# Antibody design against an Anaerococcus DNA-packaging protein

The target is a DNA-packaging protein from Anaerococcus: MKNAEKIDSLTTLVKQREGILNSVQDEYIKAIVEGVIKELEKQHGISVNLDDMDIFMLIVDMASFRYSNRDSIEGFPKHLEYRLRNFYINKSNDIEGE

The starting antibody Fv, with each chain numbered sequentially, is: VH: QVQLLESGAELARPGASVKLSCKASGYTFTVYWMQWVRQRPGQGLEWIGAIFPDSGKTRYSQKFKGKATLTADTSSSTASMQLSSLASEDSAVYYCARSLLYIDYWGQGTSVTVSS VL: DIQMTQSPSSLSASLGGKVTITCKANQDISKELAWYQHKPGKGPRLLIYYAKKLESGISSRFSGSGSGRDYSFSISNLEPEDAATYYCLQDKGDPPTFGGGTKLEIK

All structures and binding changes described here are computed predictions, and none has been checked by measurement.

## Loops facing the target's N-terminal region

What happens when light-chain CDR3 takes the mutation D91S? Predicted binding is sharply reduced. Light-chain Asp91 rests against target Lys2 and forms a salt bridge with it, whereas the serine design has no reliable pose. Serine is shorter and uncharged, so the lost charge pairing is a likely cause.

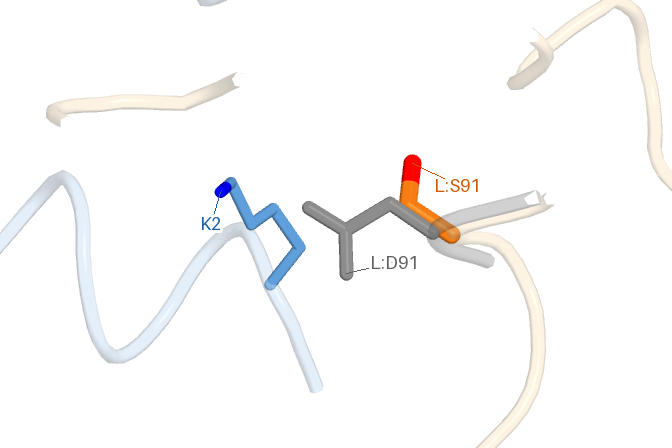
Light-chain D91S near target Lys2, overlaid on the parent pose, with the old side chain gray, the new one orange and target residues blue. In every panel, a dashed line is a polar contact in that particular model; the text counts only contacts that most of the models share.

Can heavy-chain CDR2 accept the longer acid of D54E? The mutation is computed to be unfavorable. Heavy-chain Asp54 touches and hydrogen-bonds to target Thr12 and forms a salt bridge with Lys15, despite lying near Asp26. Glutamate keeps the charge but yields no dependable pose, suggesting that the acid's reach matters.

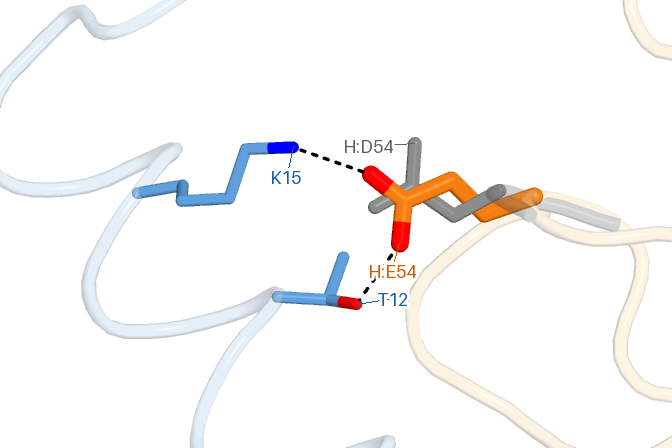
Heavy-chain D54E with target Thr12 and Lys15.

How does V31D fare in heavy-chain CDR1? It is strongly disfavored by the calculation, so the starting antibody remains the parent sequence. Heavy-chain Val31 lies against target Leu13 and hydrogen-bonds through its backbone to Ser9. The aspartate design cannot be placed with confidence, perhaps because a charge is costly to bury beside leucine.

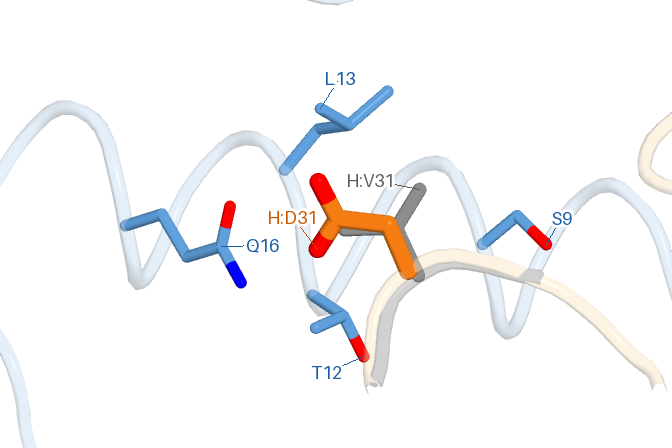
Heavy-chain V31D, overlaid on the parent pose, with target Ser9, Thr12, Leu13 and Gln16.

## Heavy-chain CDR3 and the helix-facing loops

What does Y102E do in heavy-chain CDR3? Predicted binding is improved, and this design becomes the parent sequence. Heavy-chain Tyr102 only grazes target Asp51, and glutamate puts a like charge near that residue, which would normally repel. Light-chain Asp91 gains a backbone hydrogen bond to target Lys2, but the local contacts do not explain the improvement.

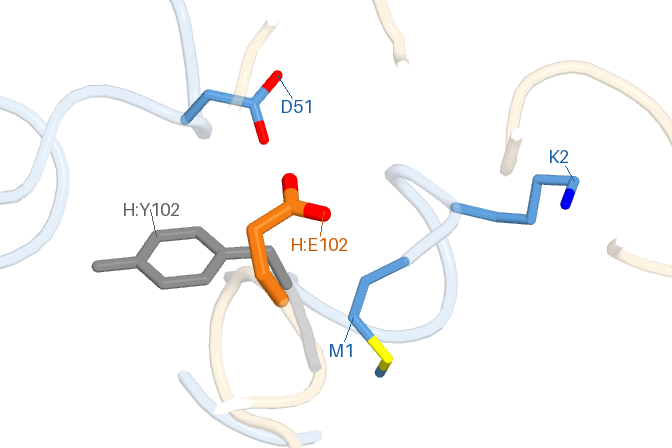
Heavy-chain Y102E with target Met1, Lys2 and Asp51.

What follows from adding a hydroxyl in CDR2 with heavy-chain F52Y? Predicted binding is greatly reduced. Heavy-chain Phe52 lies across target Asp8, Ser9 and Thr12 on the N-terminal helix, while the tyrosine design finds no trustworthy pose. The ring may fit too closely to accommodate an extra polar group.

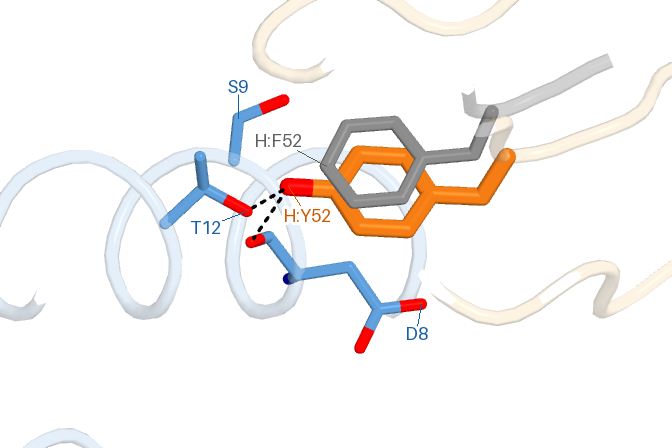
Heavy-chain F52Y with target Asp8, Ser9 and Thr12.

Does the change of branching in heavy-chain L101I matter? The calculation favors it, and the mutation is carried forward. Both side chains touch target Lys6, Asp51, Met53 and Phe56. Neighboring heavy-chain Leu100 gains contact with target Met53, while heavy-chain Thr30 loses a hydrogen bond to target Gln16. Isoleucine branches closer to the backbone and may seat CDR3 better on this largely hydrophobic patch.

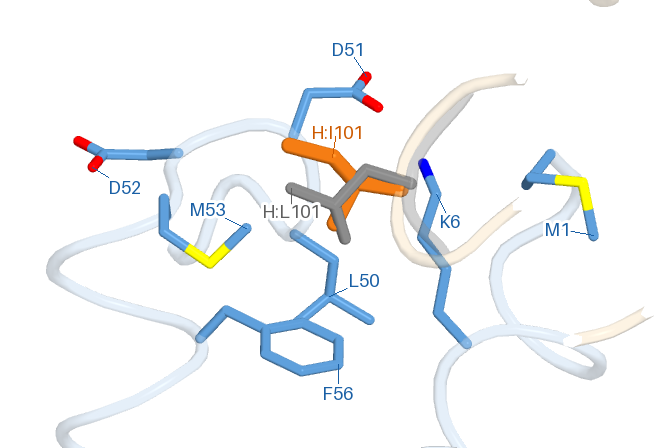
Heavy-chain L101I with target Lys6, Asp51, Met53 and Phe56.

And what of heavy-chain L100Y, one position earlier? It is computed to be highly unfavorable. Heavy-chain Leu100 nestles against target Met53 and Phe56, and no convincing pose emerges with tyrosine. A larger, rigid ring with a polar tip is probably a poor match for this nonpolar space.

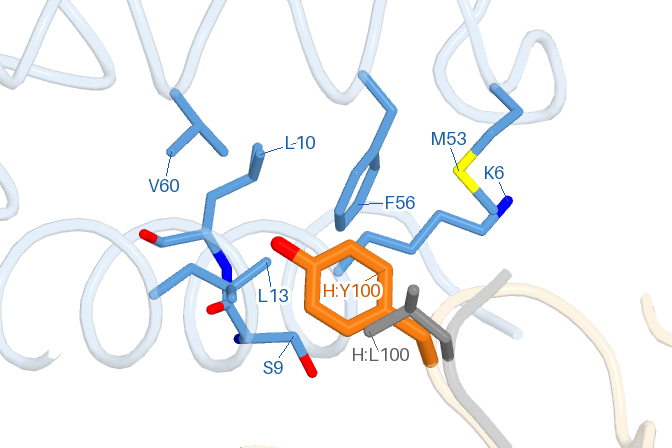
Heavy-chain L100Y, overlaid on the parent pose, with target residues including Leu13, Met53 and Phe56.

How does heavy-chain CDR1 respond to V31P? Predicted binding is improved, so proline joins the parent sequence. Like the valine here, it touches target Thr12 and Leu13 and keeps the backbone hydrogen bond to Ser9. With the contacts the same, one plausible reading is that proline stiffens the loop in a useful shape while staying nonpolar, as aspartate does not.

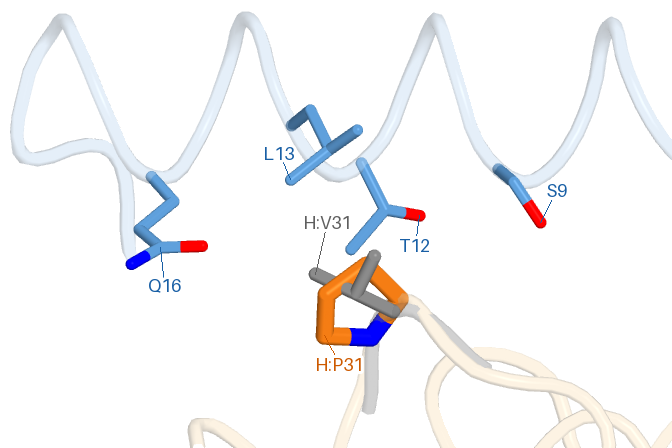
Heavy-chain V31P with target Ser9, Thr12, Leu13 and Gln16.

What if heavy-chain CDR3 takes a positive charge through I101R? The calculation strongly disfavors it. Arginine keeps isoleucine's contacts with target Asp51, Met53 and Phe56 and adds a hydrogen bond to the Asp51 backbone. Meanwhile, the hydrogen bond to target Gln16 passes from heavy-chain Thr28 to Thr30, and heavy-chain Pro31 now touches Gln16. The added bond probably cannot offset placing a charge against methionine and phenylalanine.

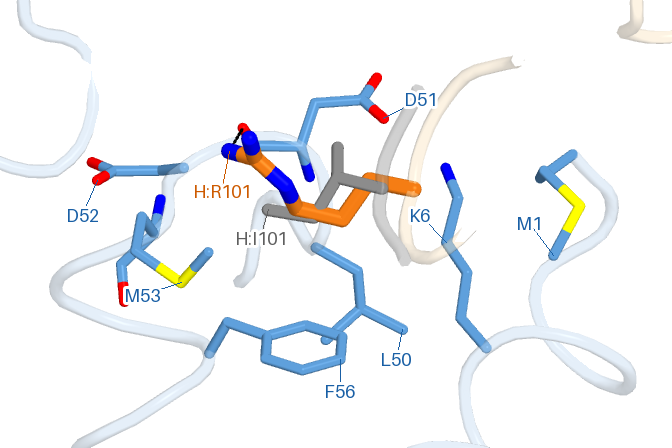
Heavy-chain I101R with target Asp51, Met53 and Phe56.

What does heavy-chain I101L do now that proline is in place? Predicted binding is reduced, and isoleucine stays. Leucine touches target Asp51, Met53 and Phe56, and also Lys6, which isoleucine no longer reaches in this parent sequence. The comparison agrees with the earlier one, suggesting that shape matters more here than touching an additional residue.

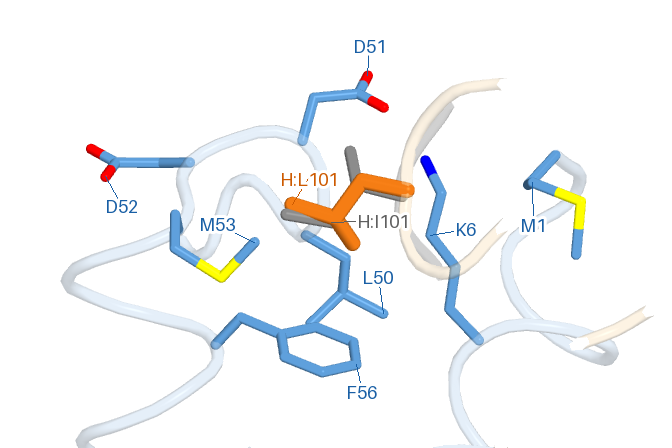
Heavy-chain I101L with target Lys6, Asp51, Met53 and Phe56.

How does heavy-chain F52Y behave in the current parent sequence? It is again computed to be very unfavorable. This time there is a pose: tyrosine hydrogen-bonds to target Thr12 and to the backbone of Asp8 and Ser9, but loses phenylalanine's packing against Thr12. Heavy-chain Thr28 also loses its hold on target Gln16, which bonds to heavy-chain Thr30 instead. The new hydrogen bonds appear not to repay the disturbed fit.

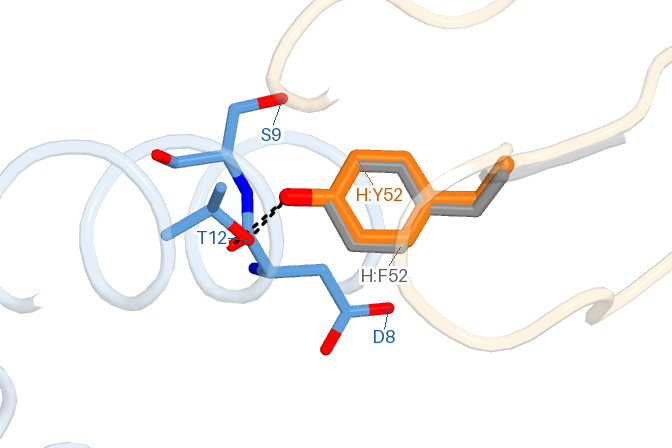
Heavy-chain F52Y in the later parent sequence, with target Asp8, Ser9 and Thr12.

## The CDR1 and CDR3 loops of both chains

What comes of K31R in light-chain CDR1? Predicted binding is essentially unchanged, and the mutation is not kept. Neither lysine nor arginine makes a lasting contact with the target, so exchanging one positive side chain for another has little to act on.

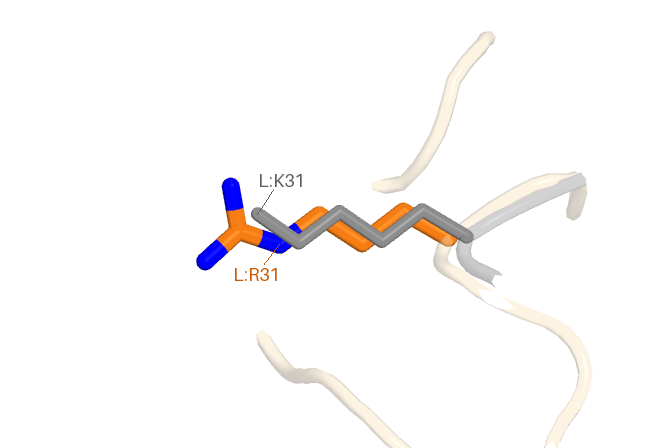
Light-chain K31R, with no target residue close enough to be drawn.

What about an aromatic ring in heavy-chain CDR1, through T28F? The calculation finds it roughly neutral, and threonine stays. Heavy-chain Thr28 both touches and hydrogen-bonds to target Gln16, whereas phenylalanine only touches it. Either that bond contributes little or the larger surface makes up for it.

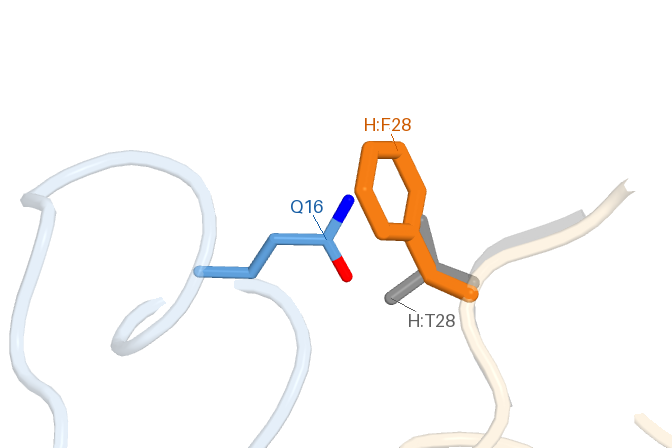
Heavy-chain T28F with target Gln16.

Does K92Y in light-chain CDR3 make a difference? Predicted binding stays about the same, so the parent sequence stands. Lysine and tyrosine both merely brush target Lys2, which probably explains why such different side chains are interchangeable here.

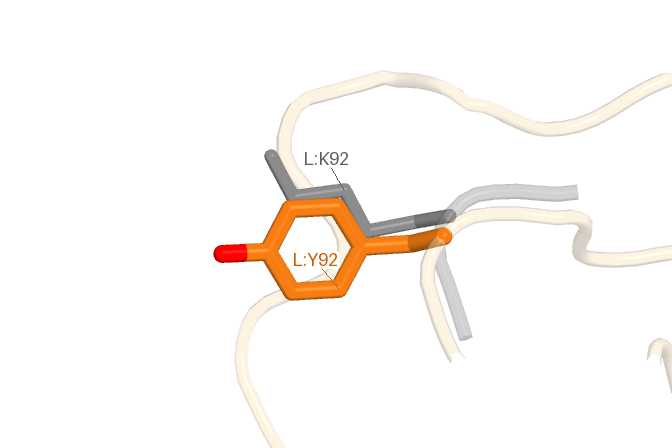
Light-chain K92Y, with no target residue near enough to show.

How does light-chain K92R compare? It too leaves predicted binding practically unchanged and is set aside. The passing contact with target Lys2 becomes a hydrogen bond from the antibody backbone. That bond does not use the arginine side chain, consistent with a position that has little side-chain preference.

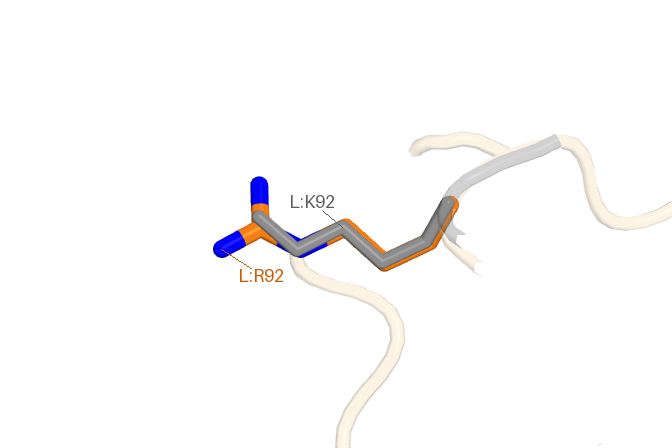
Light-chain K92R, shown without target residues because none is close enough.

What does the extra methyl group of S99T do in heavy-chain CDR3? The computed effect is negligible, and serine is retained. Both residues touch target Met1. Light-chain Lys53 gains a salt bridge to target Asp52, and heavy-chain Arg59 is no longer near the like charge of target Lys2. However, light-chain Asp91 and Gly93 lose their backbone hydrogen bonds to Lys2, so gains and losses may cancel.

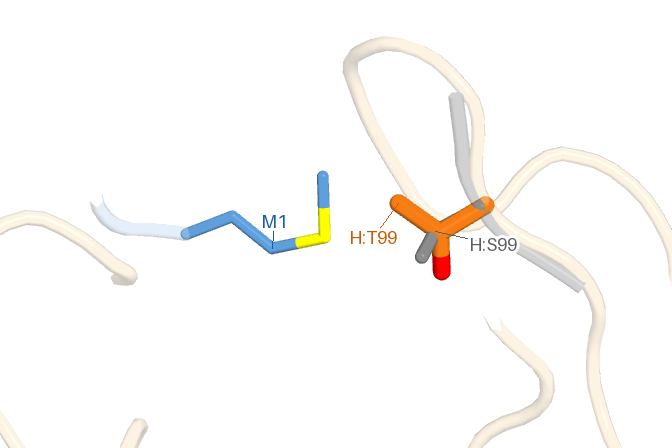
Heavy-chain S99T with target Met1.

What happens when W33M puts a flexible side chain in heavy-chain CDR1? Predicted binding is steeply reduced. Heavy-chain Trp33 covers target Met1 and Glu5 and hydrogen-bonds to the Glu5 backbone; with methionine, the pose becomes uncertain. Methionine offers neither the broad ring nor its hydrogen-bond donor, and either loss could be responsible.

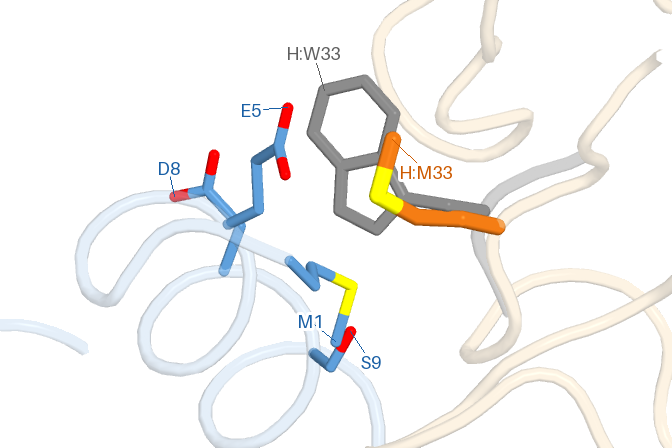
Heavy-chain W33M with target Met1, Glu5, Asp8 and Ser9.

How does E32W fare in light-chain CDR1? It is heavily disfavored by the calculation and is not carried forward. Light-chain Glu32 sits near the like charge of target Asp51, yet replacing it with tryptophan leaves no reliable pose. The bulky ring may crowd the interface, though the contacts do not establish a cause.

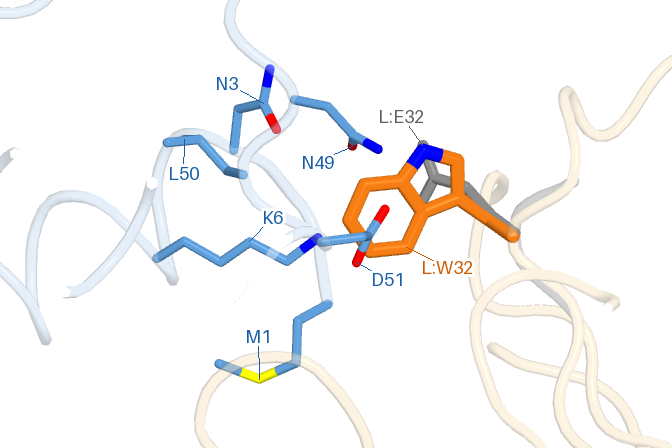
Light-chain E32W, overlaid on the parent pose, with target residues including Lys6, Asn49 and Asp51.

## The whole interface

The best design combines heavy-chain V31P, L101I and Y102E. Its predicted binding is greatly improved over the starting antibody, and its interface is modelled with confidence.

Its sequence is: VH: QVQLLESGAELARPGASVKLSCKASGYTFTPYWMQWVRQRPGQGLEWIGAIFPDSGKTRYSQKFKGKATLTADTSSSTASMQLSSLASEDSAVYYCARSLIEIDYWGQGTSVTVSS VL: DIQMTQSPSSLSASLGGKVTITCKANQDISKELAWYQHKPGKGPRLLIYYAKKLESGISSRFSGSGSGRDYSFSISNLEPEDAATYYCLQDKGDPPTFGGGTKLEIK

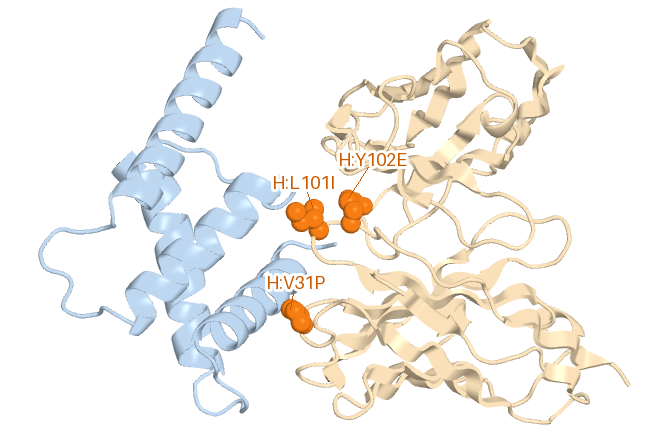
The final complex, with the target pale blue, the antibody pale orange and the side chains that differ from the start as orange spheres.

Along the target's N-terminal helix, the predictions favor close-fitting, largely nonpolar side chains: heavy-chain Pro31 against target Thr12 and Leu13, heavy-chain Trp33 over target Met1 and Glu5, and heavy-chain Phe52 across target Asp8, Ser9 and Thr12. The patch formed by target Leu13, Met53 and Phe56 is best served, among the residues tried, by heavy-chain Leu100 and Ile101.

Around these contacts, the calculation favors light-chain Asp91 paired with target Lys2 and the short acid of heavy-chain Asp54 at target Thr12 and Lys15. Heavy-chain Lys57 and Arg59 form modelled salt bridges with target Asp8 and Glu5, respectively, though neither is tested by mutation. Glutamate is preferred to tyrosine at heavy-chain 102 and to tryptophan at light-chain 32, despite nearby target Asp51. Heavy-chain positions 28 and 99 and light-chain positions 31 and 92 tolerate the changes tried without benefit.

The predictions argue against a charge at heavy-chain 31 or 101, tyrosine at heavy-chain 52 or 100, and giving up the ring of heavy-chain Trp33 or the acid of light-chain Asp91. Above all, they favor preserving a snug hydrophobic fit over disturbing it to add hydrogen bonds.